Side-chain swaps in a minibinder against an LTXXQ motif protein

The target is an LTXXQ motif family protein from Spiribacter, possibly a single domain of it. Its binding site spans several helices, where leucines and methionines lie among charged and polar side chains.

Target sequence: MSTLSLGNWTRRTFLTLAVSAAGVAGIAAAQNTDGPSAQRQELQSLQESLASIREEAINENPNLGDRQESLEDRMMSRMRDQGVNPREDVKRLQDIARQLRGGDVAEEERATLMEEYQSKRQSLLEARRTAMQDSGIQEDQAQLQDDIVSAMSDIDGEVPDMIERFQDLRSEVQGQRRSGSAGGAGNGAGAQ

The starting binder, 63 residues with three helices: MDEESEEDLEEELEEIFEDLLEEAYENNPNPFFLHRAFKKVREKGGSDDEITEVILKAFLFFV

Modelled complex:
């Protein structure tokens, strides 16, 4: 009976969409606020503990690592079917951004690089979204998530509670950012 | 030298790929493995290819 409970909890926790946005924005908000440092410290501690347990789970179960690599390859193959080469495009975006930051670029070249950056970024995002519509990829990703969390739970029985606590803290930190500061997030986003 | 270089690299990575990382976090319900991947790149000194692979994993992989 615990397997059924674990599966539901895992799917709900891992498929909650707001967690991803909170992770990146939460790091920026933590740098900018005098807010509850104990919550941010606990969030960071849980994040490190869960990452360590996940690494151990994959080390003890190498097939999980192989399945993860297979999913990554399938995602890139689907994106290539859309005419997008993700590795090359990410390298190009990285190179463009570095040139624009360095300031060694003439004004006309700067405009051309910015246009290329935006075009490639949009193509990458669109191709990824299309690849994610593949039901085989969706099913295999969900199954891999369940198996990884199960393997993590075998190493440390507290993992289900840790993940729930991680999600709760992340939601609370995101809520405090939205209610606590009217302009803070907008300032960080608008600088560039 | 190494401390300032690593801090500059982290800042550059975050600013360069902020939009792609934000998309990855929206579609990745378990972002805590990304923290470990960034830490490993920092420990190795972070070649361009290693940074690219971390960004690709964050962008493509959501488990």

Every structure and every effect on binding described here comes from computation, with no experiment behind it. Each step makes several swaps in the best design so far, called the incumbent, and is compared with it. Swapped residues belong to the binder, and the partners they touch belong to the target.

1. What comes of Glu11→Asp, Arg36→Trp and Glu53→Asp? Glu11 has no steady partner, Arg36 forms salt bridges with Glu48 and Glu55 and touches Ala51, and Glu53 pairs with Arg87. Predicted binding is about the same, so the incumbent stays. Trp36 lies against Glu48 and Ala51, perhaps making up for the lost bridges, while the shorter Asp53 still reaches Arg87.

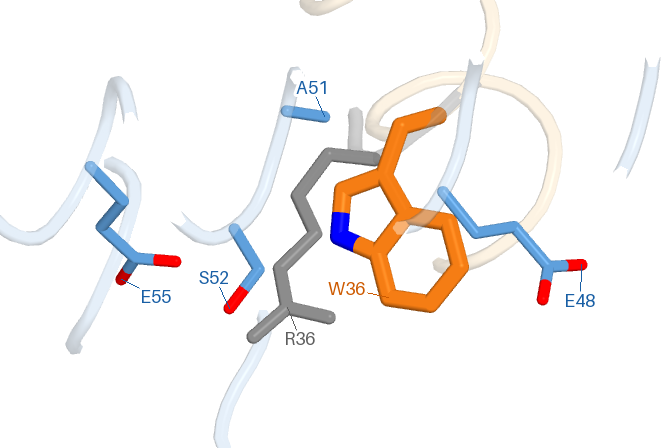
Arg36→Trp beside target Glu48, Ala51 and Glu55, with the old side chain gray, the new one orange and target residues blue. These views use one predicted model apiece and draw its polar contacts as dashes; some don't hold up in repeat predictions, and the text doesn't count them.

2. How do Phe17→Val, in the first helix, and Asn30→Tyr, in the following loop, fare? Neither old residue touches the target steadily. The variant is a comparable predicted binder and is set aside. Tyr30 settles against Gln145, Val149 and Ile163, so added contact need not bring an advantage.

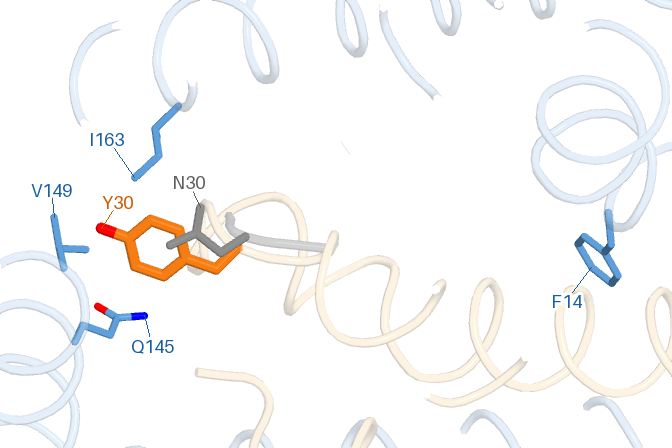
Asn30→Tyr with target Gln145, Val149 and Ile163.

3. What about Glu15→Asp, Asp19→Glu and Lys39→Arg, which all preserve charge? Glu15 is unpaired, Asp19 bridges to Arg121, and Lys39 to Glu48. Predicted binding hardly moves, and the incumbent remains. The longer Glu19 reaches both Arg121 and Arg129, but Arg39 leaves Glu48 for Val19, so gains and losses may cancel.

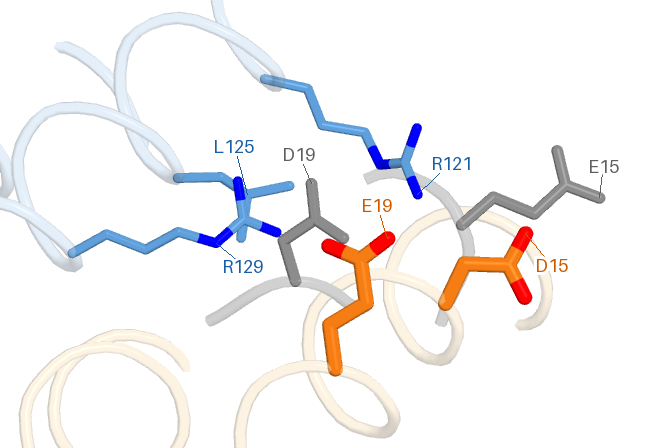
Asp19→Glu and Glu15→Asp near target Arg121 and Arg129, with the old binder laid onto the new pose.

4. What follows from Ile16→Phe, Asn30→Trp and Asp48→Thr? Ile16 grazes Leu93 and Tyr117, Asn30 is free, and Asp48 pairs with Arg98. The result is an equivalent predicted binder, which is not kept. Phe16 sits more fully on the same partners and Trp30 meets Gln145 and Ile163, possibly offsetting the lost bridges to target Arg98 and Arg121.

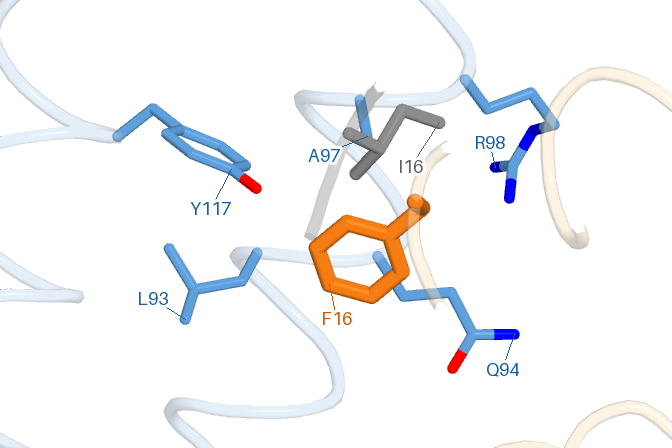
Ile16→Phe beside target Leu93 and Tyr117.

5. How does the design take Ala24→Leu, Phe59→Tyr and Phe62→Ala? Ala24 has no steady contact. Phe59, in the third helix, rests on Met79, Leu124, Leu125 and Arg128, and Phe62 on Met132 and Gln141. Predicted binding stays level, as does the incumbent. Tyr59 moves from Met79 toward Leu93 and Arg121, Leu24 reaches Arg128, and Ala62 loses touch. The ring at 62 seems dispensable here, unless the other swaps compensate.

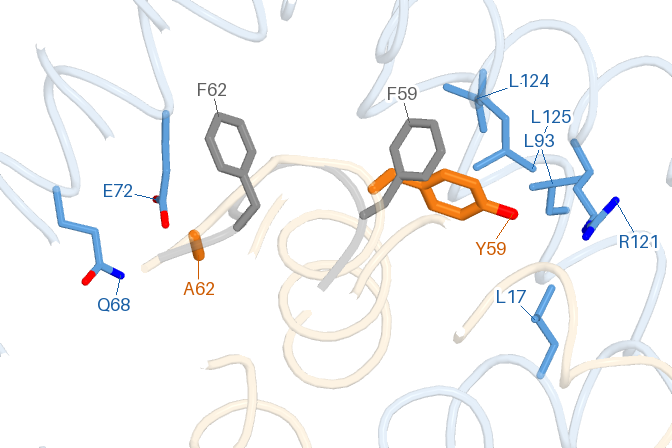
Phe59→Tyr and Phe62→Ala, with target Leu93, Arg121, Leu124 and Leu125.

6. What do Ile16→Val, Phe33→Trp and Arg36→Glu bring? Ile16 brushes Leu93 and Tyr117, while in the second helix Phe33 lies on Arg54 and Arg36 bridges to Glu48 and Glu55. This is a better predicted binder, and all three swaps enter the incumbent. Val16 packs against Leu93 and Tyr117 as the pose shifts, and the larger Trp33 spans Arg54 and Gln68. Improved packing may outweigh placing Glu36 near the like-charged Glu48, though no swap can be credited alone.

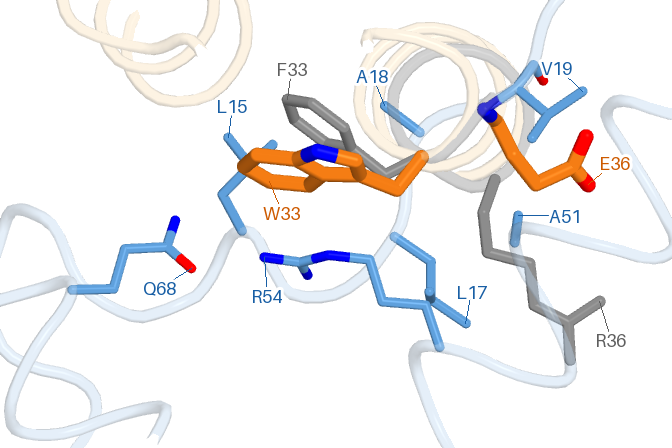
Arg36→Glu and Phe33→Trp near target Ala51, Arg54 and Gln68.

7. What happens with Lys40→Met, Asp49→Tyr and Glu50→Gln? Lys40 pairs with Glu55 and Asp49 with Lys91, while Glu50 has no steady partner. The variant is a poorer predicted binder and is dropped. Met40 finds Phe14, but Tyr49 and Gln50 hold nothing. One nonpolar contact probably cannot replace two salt bridges.

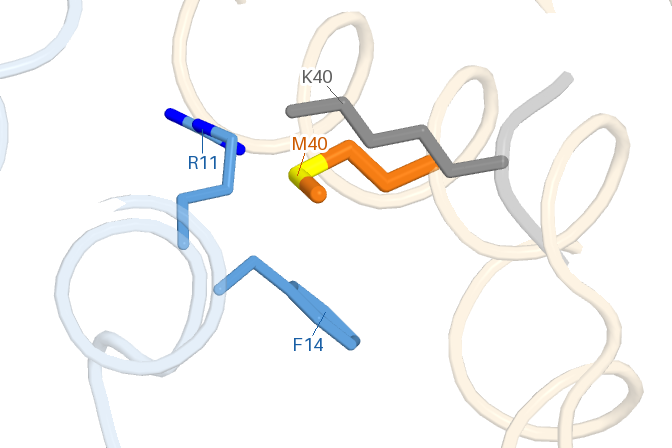
Lys40→Met near target Arg11 and Phe14, with the old binder laid onto the new pose.

8. Where do Glu14→Lys, Ala37→Asp and Phe59→Lys lead? Only Phe59 has steady contacts, with Met79, Leu124, Leu125 and Arg128. They give a far poorer predicted binder, and the incumbent stands. The complex is too uncertain to read contacts from. A positive charge in a greasy patch beside an arginine is a plausible cause, although Asp37 could also unsettle its helix.

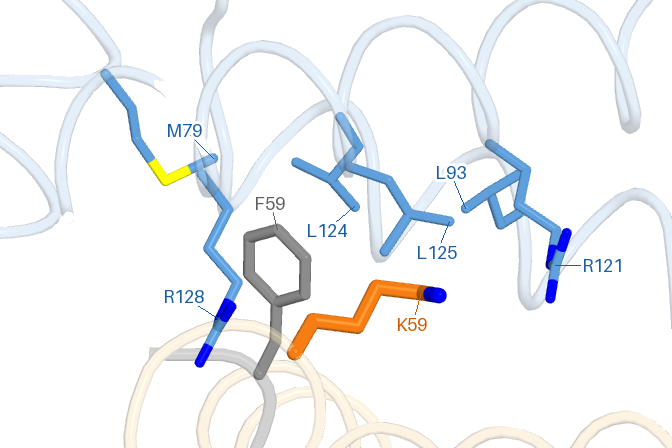
Phe59→Lys among target Met79, Leu124, Leu125 and Arg128.

9. What is the effect of Asp48→Trp and Lys57→Tyr in the third helix? Asp48 bridges to Arg98, and Lys57 to Glu72. The design is a poorer predicted binder and goes no further. No reliable pose emerges, so the new contacts are unknown, but neither ring can form the salt bridge it replaces.

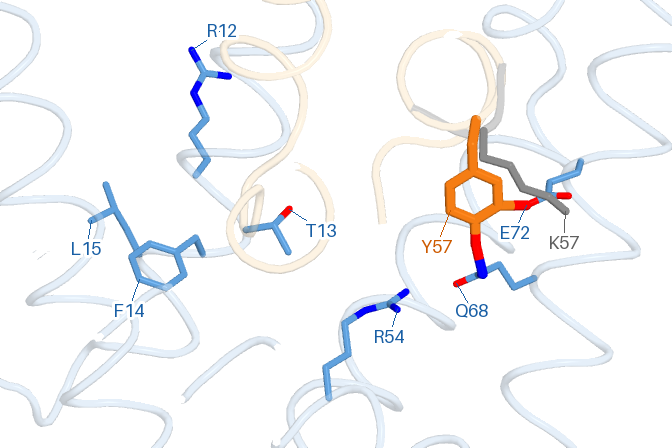
Lys57→Tyr near target Arg54, Gln68 and Glu72.

10. How do Pro29→Gly, Asp48→Lys and Phe59→Leu work together? Pro29 touches Gln167, Asp48 pairs with Arg98, and Phe59 occupies the patch around Met79 and Leu124. A better predicted binder results, and it becomes the incumbent. Leu59 keeps Leu124 and the backbone hydrogen bond to Arg128. Lys48 makes a backbone hydrogen bond with Gln94 despite the like-charged Arg98 nearby, and Gly29 barely engages. A smaller residue at 59 or a freer loop may let the helices reseat.

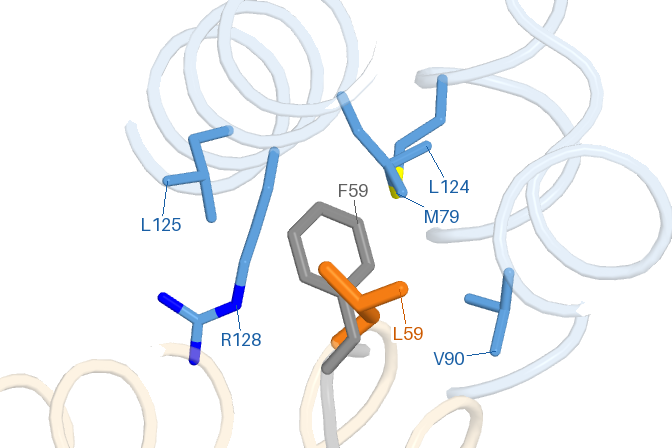
Phe59→Leu with target Met79, Leu124 and Arg128.

11. What comes of Glu23→Met, Lys48→Arg and Glu50→Arg? Glu23 now bridges to Arg128 and Arg129, Lys48 bonds with Gln94, and Glu50 skims Thr13. This makes a poorer predicted binder, so the incumbent holds. Met23 rests on Leu125 and Arg128, Arg48 presses against Arg98, and Arg50 is unpaired. Losing two acids and their negative charge probably suits this arginine-rich surface badly.

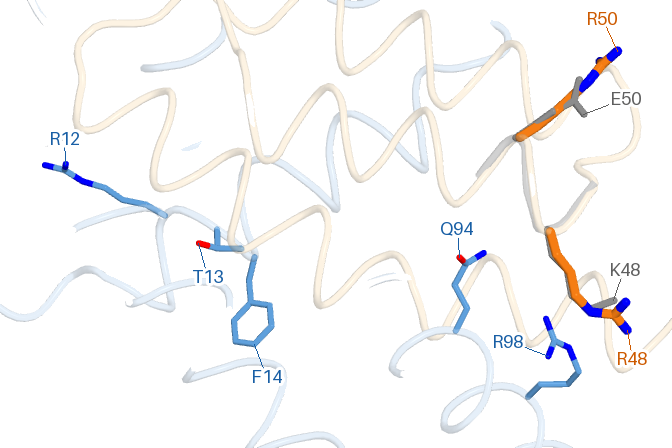
Lys48→Arg and Glu50→Arg, with target Thr13, Gln94 and Arg98.

12. What about Glu22→Arg, Glu23→Asp and Phe62→Tyr? Glu22 engages Arg170 and Gln174, Glu23 pairs with Arg128 and Arg129, and Phe62 lies on Met132 and Gln141. The variant is discarded as a poorer predicted binder. Arg22 ends up near the like-charged Arg121, and Asp23 keeps only the Arg128 bridge. Tyr62 gains a hydrogen bond to the Leu71 backbone, which apparently does not repay the weaker charge pairing.

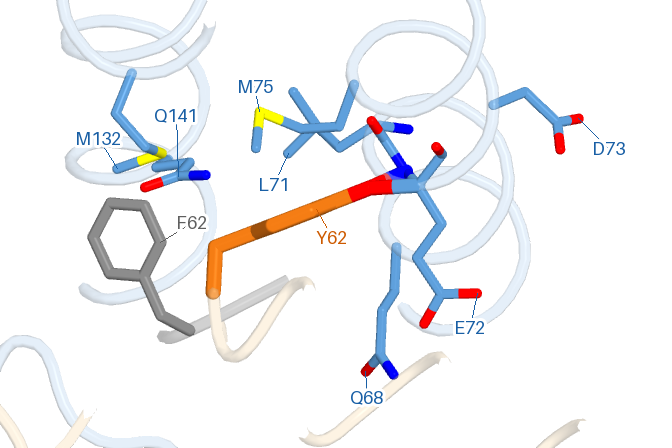
Phe62→Tyr among target Leu71, Glu72, Met75 and Gln141.

13. How do Thr52→Leu and Ala58→Trp fare in the third helix? Thr52 sits on Val90 and Lys91 and hydrogen-bonds to Gln94, while Ala58 bonds to Arg128 through its backbone. The outcome is a much poorer predicted binder, and neither swap is kept. Leu52 retains the packing but has no hydroxyl for Gln94, and Trp58 only grazes Arg128. Both lost bonds may matter, as may the added bulk.

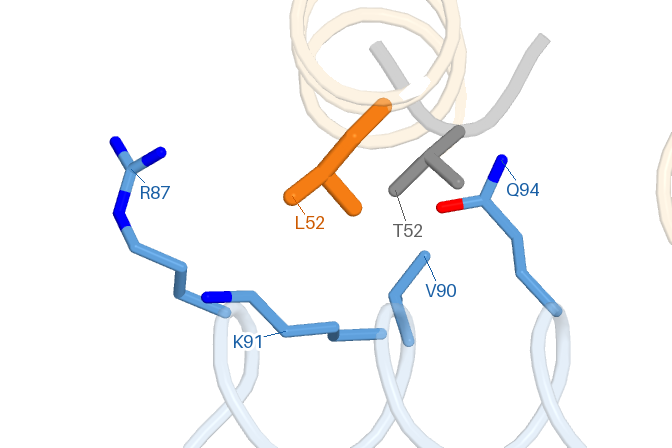
Thr52→Leu beside target Val90, Lys91 and Gln94.

14. What follows from Leu9→Trp, Asn28→Val and Lys57→Leu? Leu9 nestles against Ala97, Leu100 and Tyr117, Asn28 brushes Gln145, and Lys57 touches Trp9 and bridges to Glu72. This is a far poorer predicted binder, leaving the incumbent in place. The binder's new Trp9 lies on Arg98, perhaps too large for the leucine's niche. Val28 has no partner, and Leu57 touches Glu72 without a charge to pair with it.

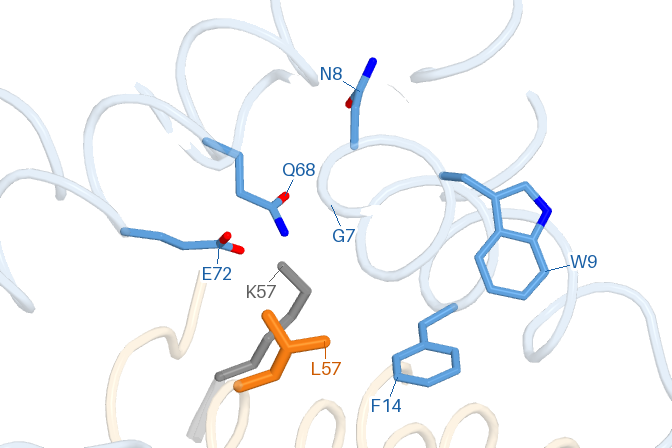
Lys57→Leu near target Trp9, Gln68 and Glu72.

15. What do Met1→Gln and Leu59→Val do? Met1 has no steady contact, and Leu59 lies against Leu124 and Arg128. The design is a far better predicted binder and takes over as the incumbent. Val59 keeps these partners and the backbone bond to Arg128, and adds Met79. Elsewhere, binder Asn30 gains hydrogen bonds to target Gln145. Since Gln1 remains unengaged, a snugger fit of the compact valine is the likelier cause, though it is not tested alone.

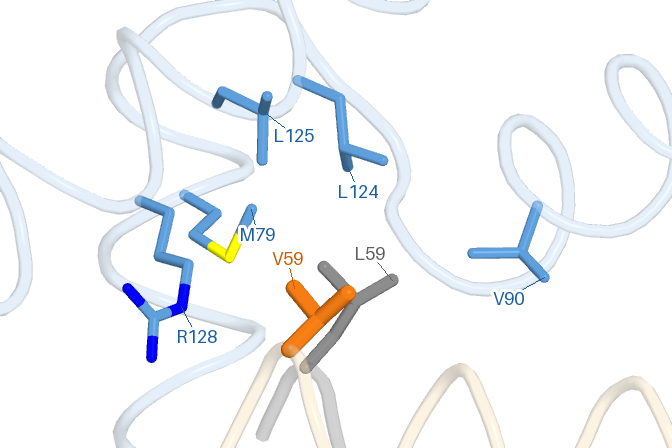
Leu59→Val with target Met79, Leu124 and Arg128.

16. How does the design respond to Asp8→Glu, Glu10→Ser and Val59→Tyr? Asp8 and Glu10 both bridge to Arg101, and Val59 sits among Met79, Leu124 and Arg128. It becomes a much poorer predicted binder and is not kept. Both bridges vanish, Tyr59 leaves Met79 and reaches Val90 and Leu93, and binder Leu9 slips from its niche. Tyrosine is a match for phenylalanine in step 5, so either ring may fit less well than valine, but the lost bridges could matter as much.

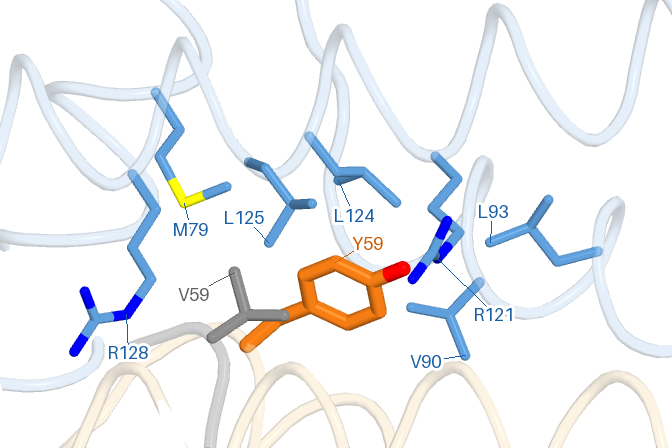
Val59→Tyr among target Val90, Leu93, Leu124 and Leu125.

17. What happens with Lys39→Phe, Lys48→Tyr and Phe61→Met? Lys39 skims Gln47, Lys48 now pairs with Asp95 beside Arg98, and Phe61 covers Gln68, Glu72 and Gln141. The incumbent stays, since this is a poorer predicted binder. Phe39 meets Gln44, and Tyr48 packs and hydrogen-bonds along Lys91, Gln94 and Asp95. However, the Asp95 bridge is gone, Met61 misses Gln141, and binder Asp8 and Leu9 lose contacts, which together may outweigh the gains.

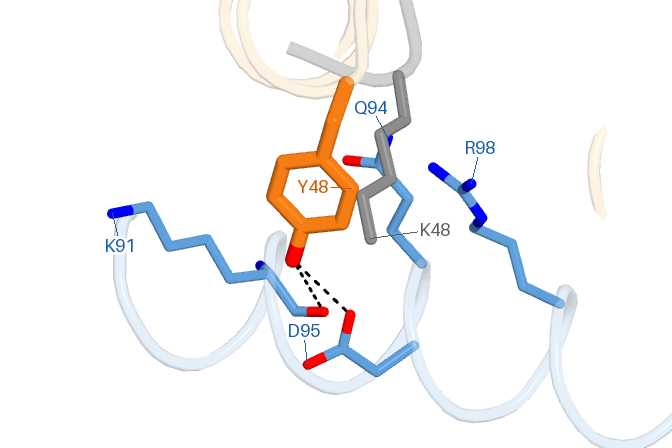
Lys48→Tyr beside target Lys91, Gln94, Asp95 and Arg98.

18. Where do Asp8→Glu, Glu22→Met and Glu53→Trp lead? The old acids bridge to Arg101, Arg170 and Arg87, respectively. The variant is a far poorer predicted binder and is set aside. Glu8 only brushes Arg101, Met22 Arg177, and Trp53 Trp9 and Met76, while binder Leu9 again leaves its niche. Breaking three well-separated salt bridges probably loosens the whole pose.

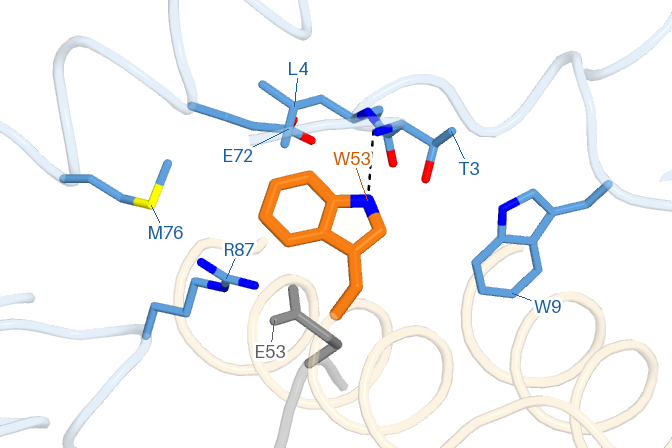
Glu53→Trp near target Trp9, Met76 and Arg87.

The best design overall comes from step 15 and also carries the swaps of steps 6 and 10. It is a far better predicted binder than the start, with a confidently modelled interface.

Its sequence: QDEESEEDLEEELEEVFEDLLEEAYENNGNPFWLHEAFKKVREKGGSKDEITEVILKAVLFFV

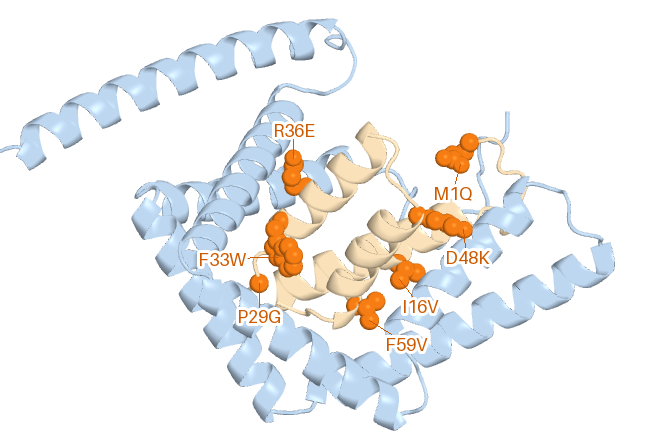
The whole final complex, with the target pale blue, the binder pale orange and side chains that differ from the start as orange spheres.

What does this target want? Because the swaps come in groups, each preference is an inference. The predictions favor a compact nonpolar residue at binder position 59, with valine the best tried, against target Met79 and Leu124. They also favor keeping binder Leu9 against target Ala97, Leu100 and Tyr117. Further packing comes from binder Phe32, on target Leu50, Met152 and Phe166, from binder Trp33, on target Arg54, and from the binder's hydrophobic residues 55, 56 and 60 to 62, though several of these are never varied.

Around that packing, the predictions favor acids at binder positions 8, 10, 22, 23 and 53, facing target Arg101, Arg170, Arg128 and Arg87. Binder Lys48 and Lys57 suit target Asp95 and Glu72, and binder Thr52 and Asn30 supply hydrogen bonds to target Gln94 and Gln145. The changes to avoid are a charge at 59, bulky rings at 9 or 58, and trading those salt bridges or the Thr52 hydroxyl for nonpolar surface. Extra aromatic contact at 16 and 30 brings no predicted gain in the combinations tried.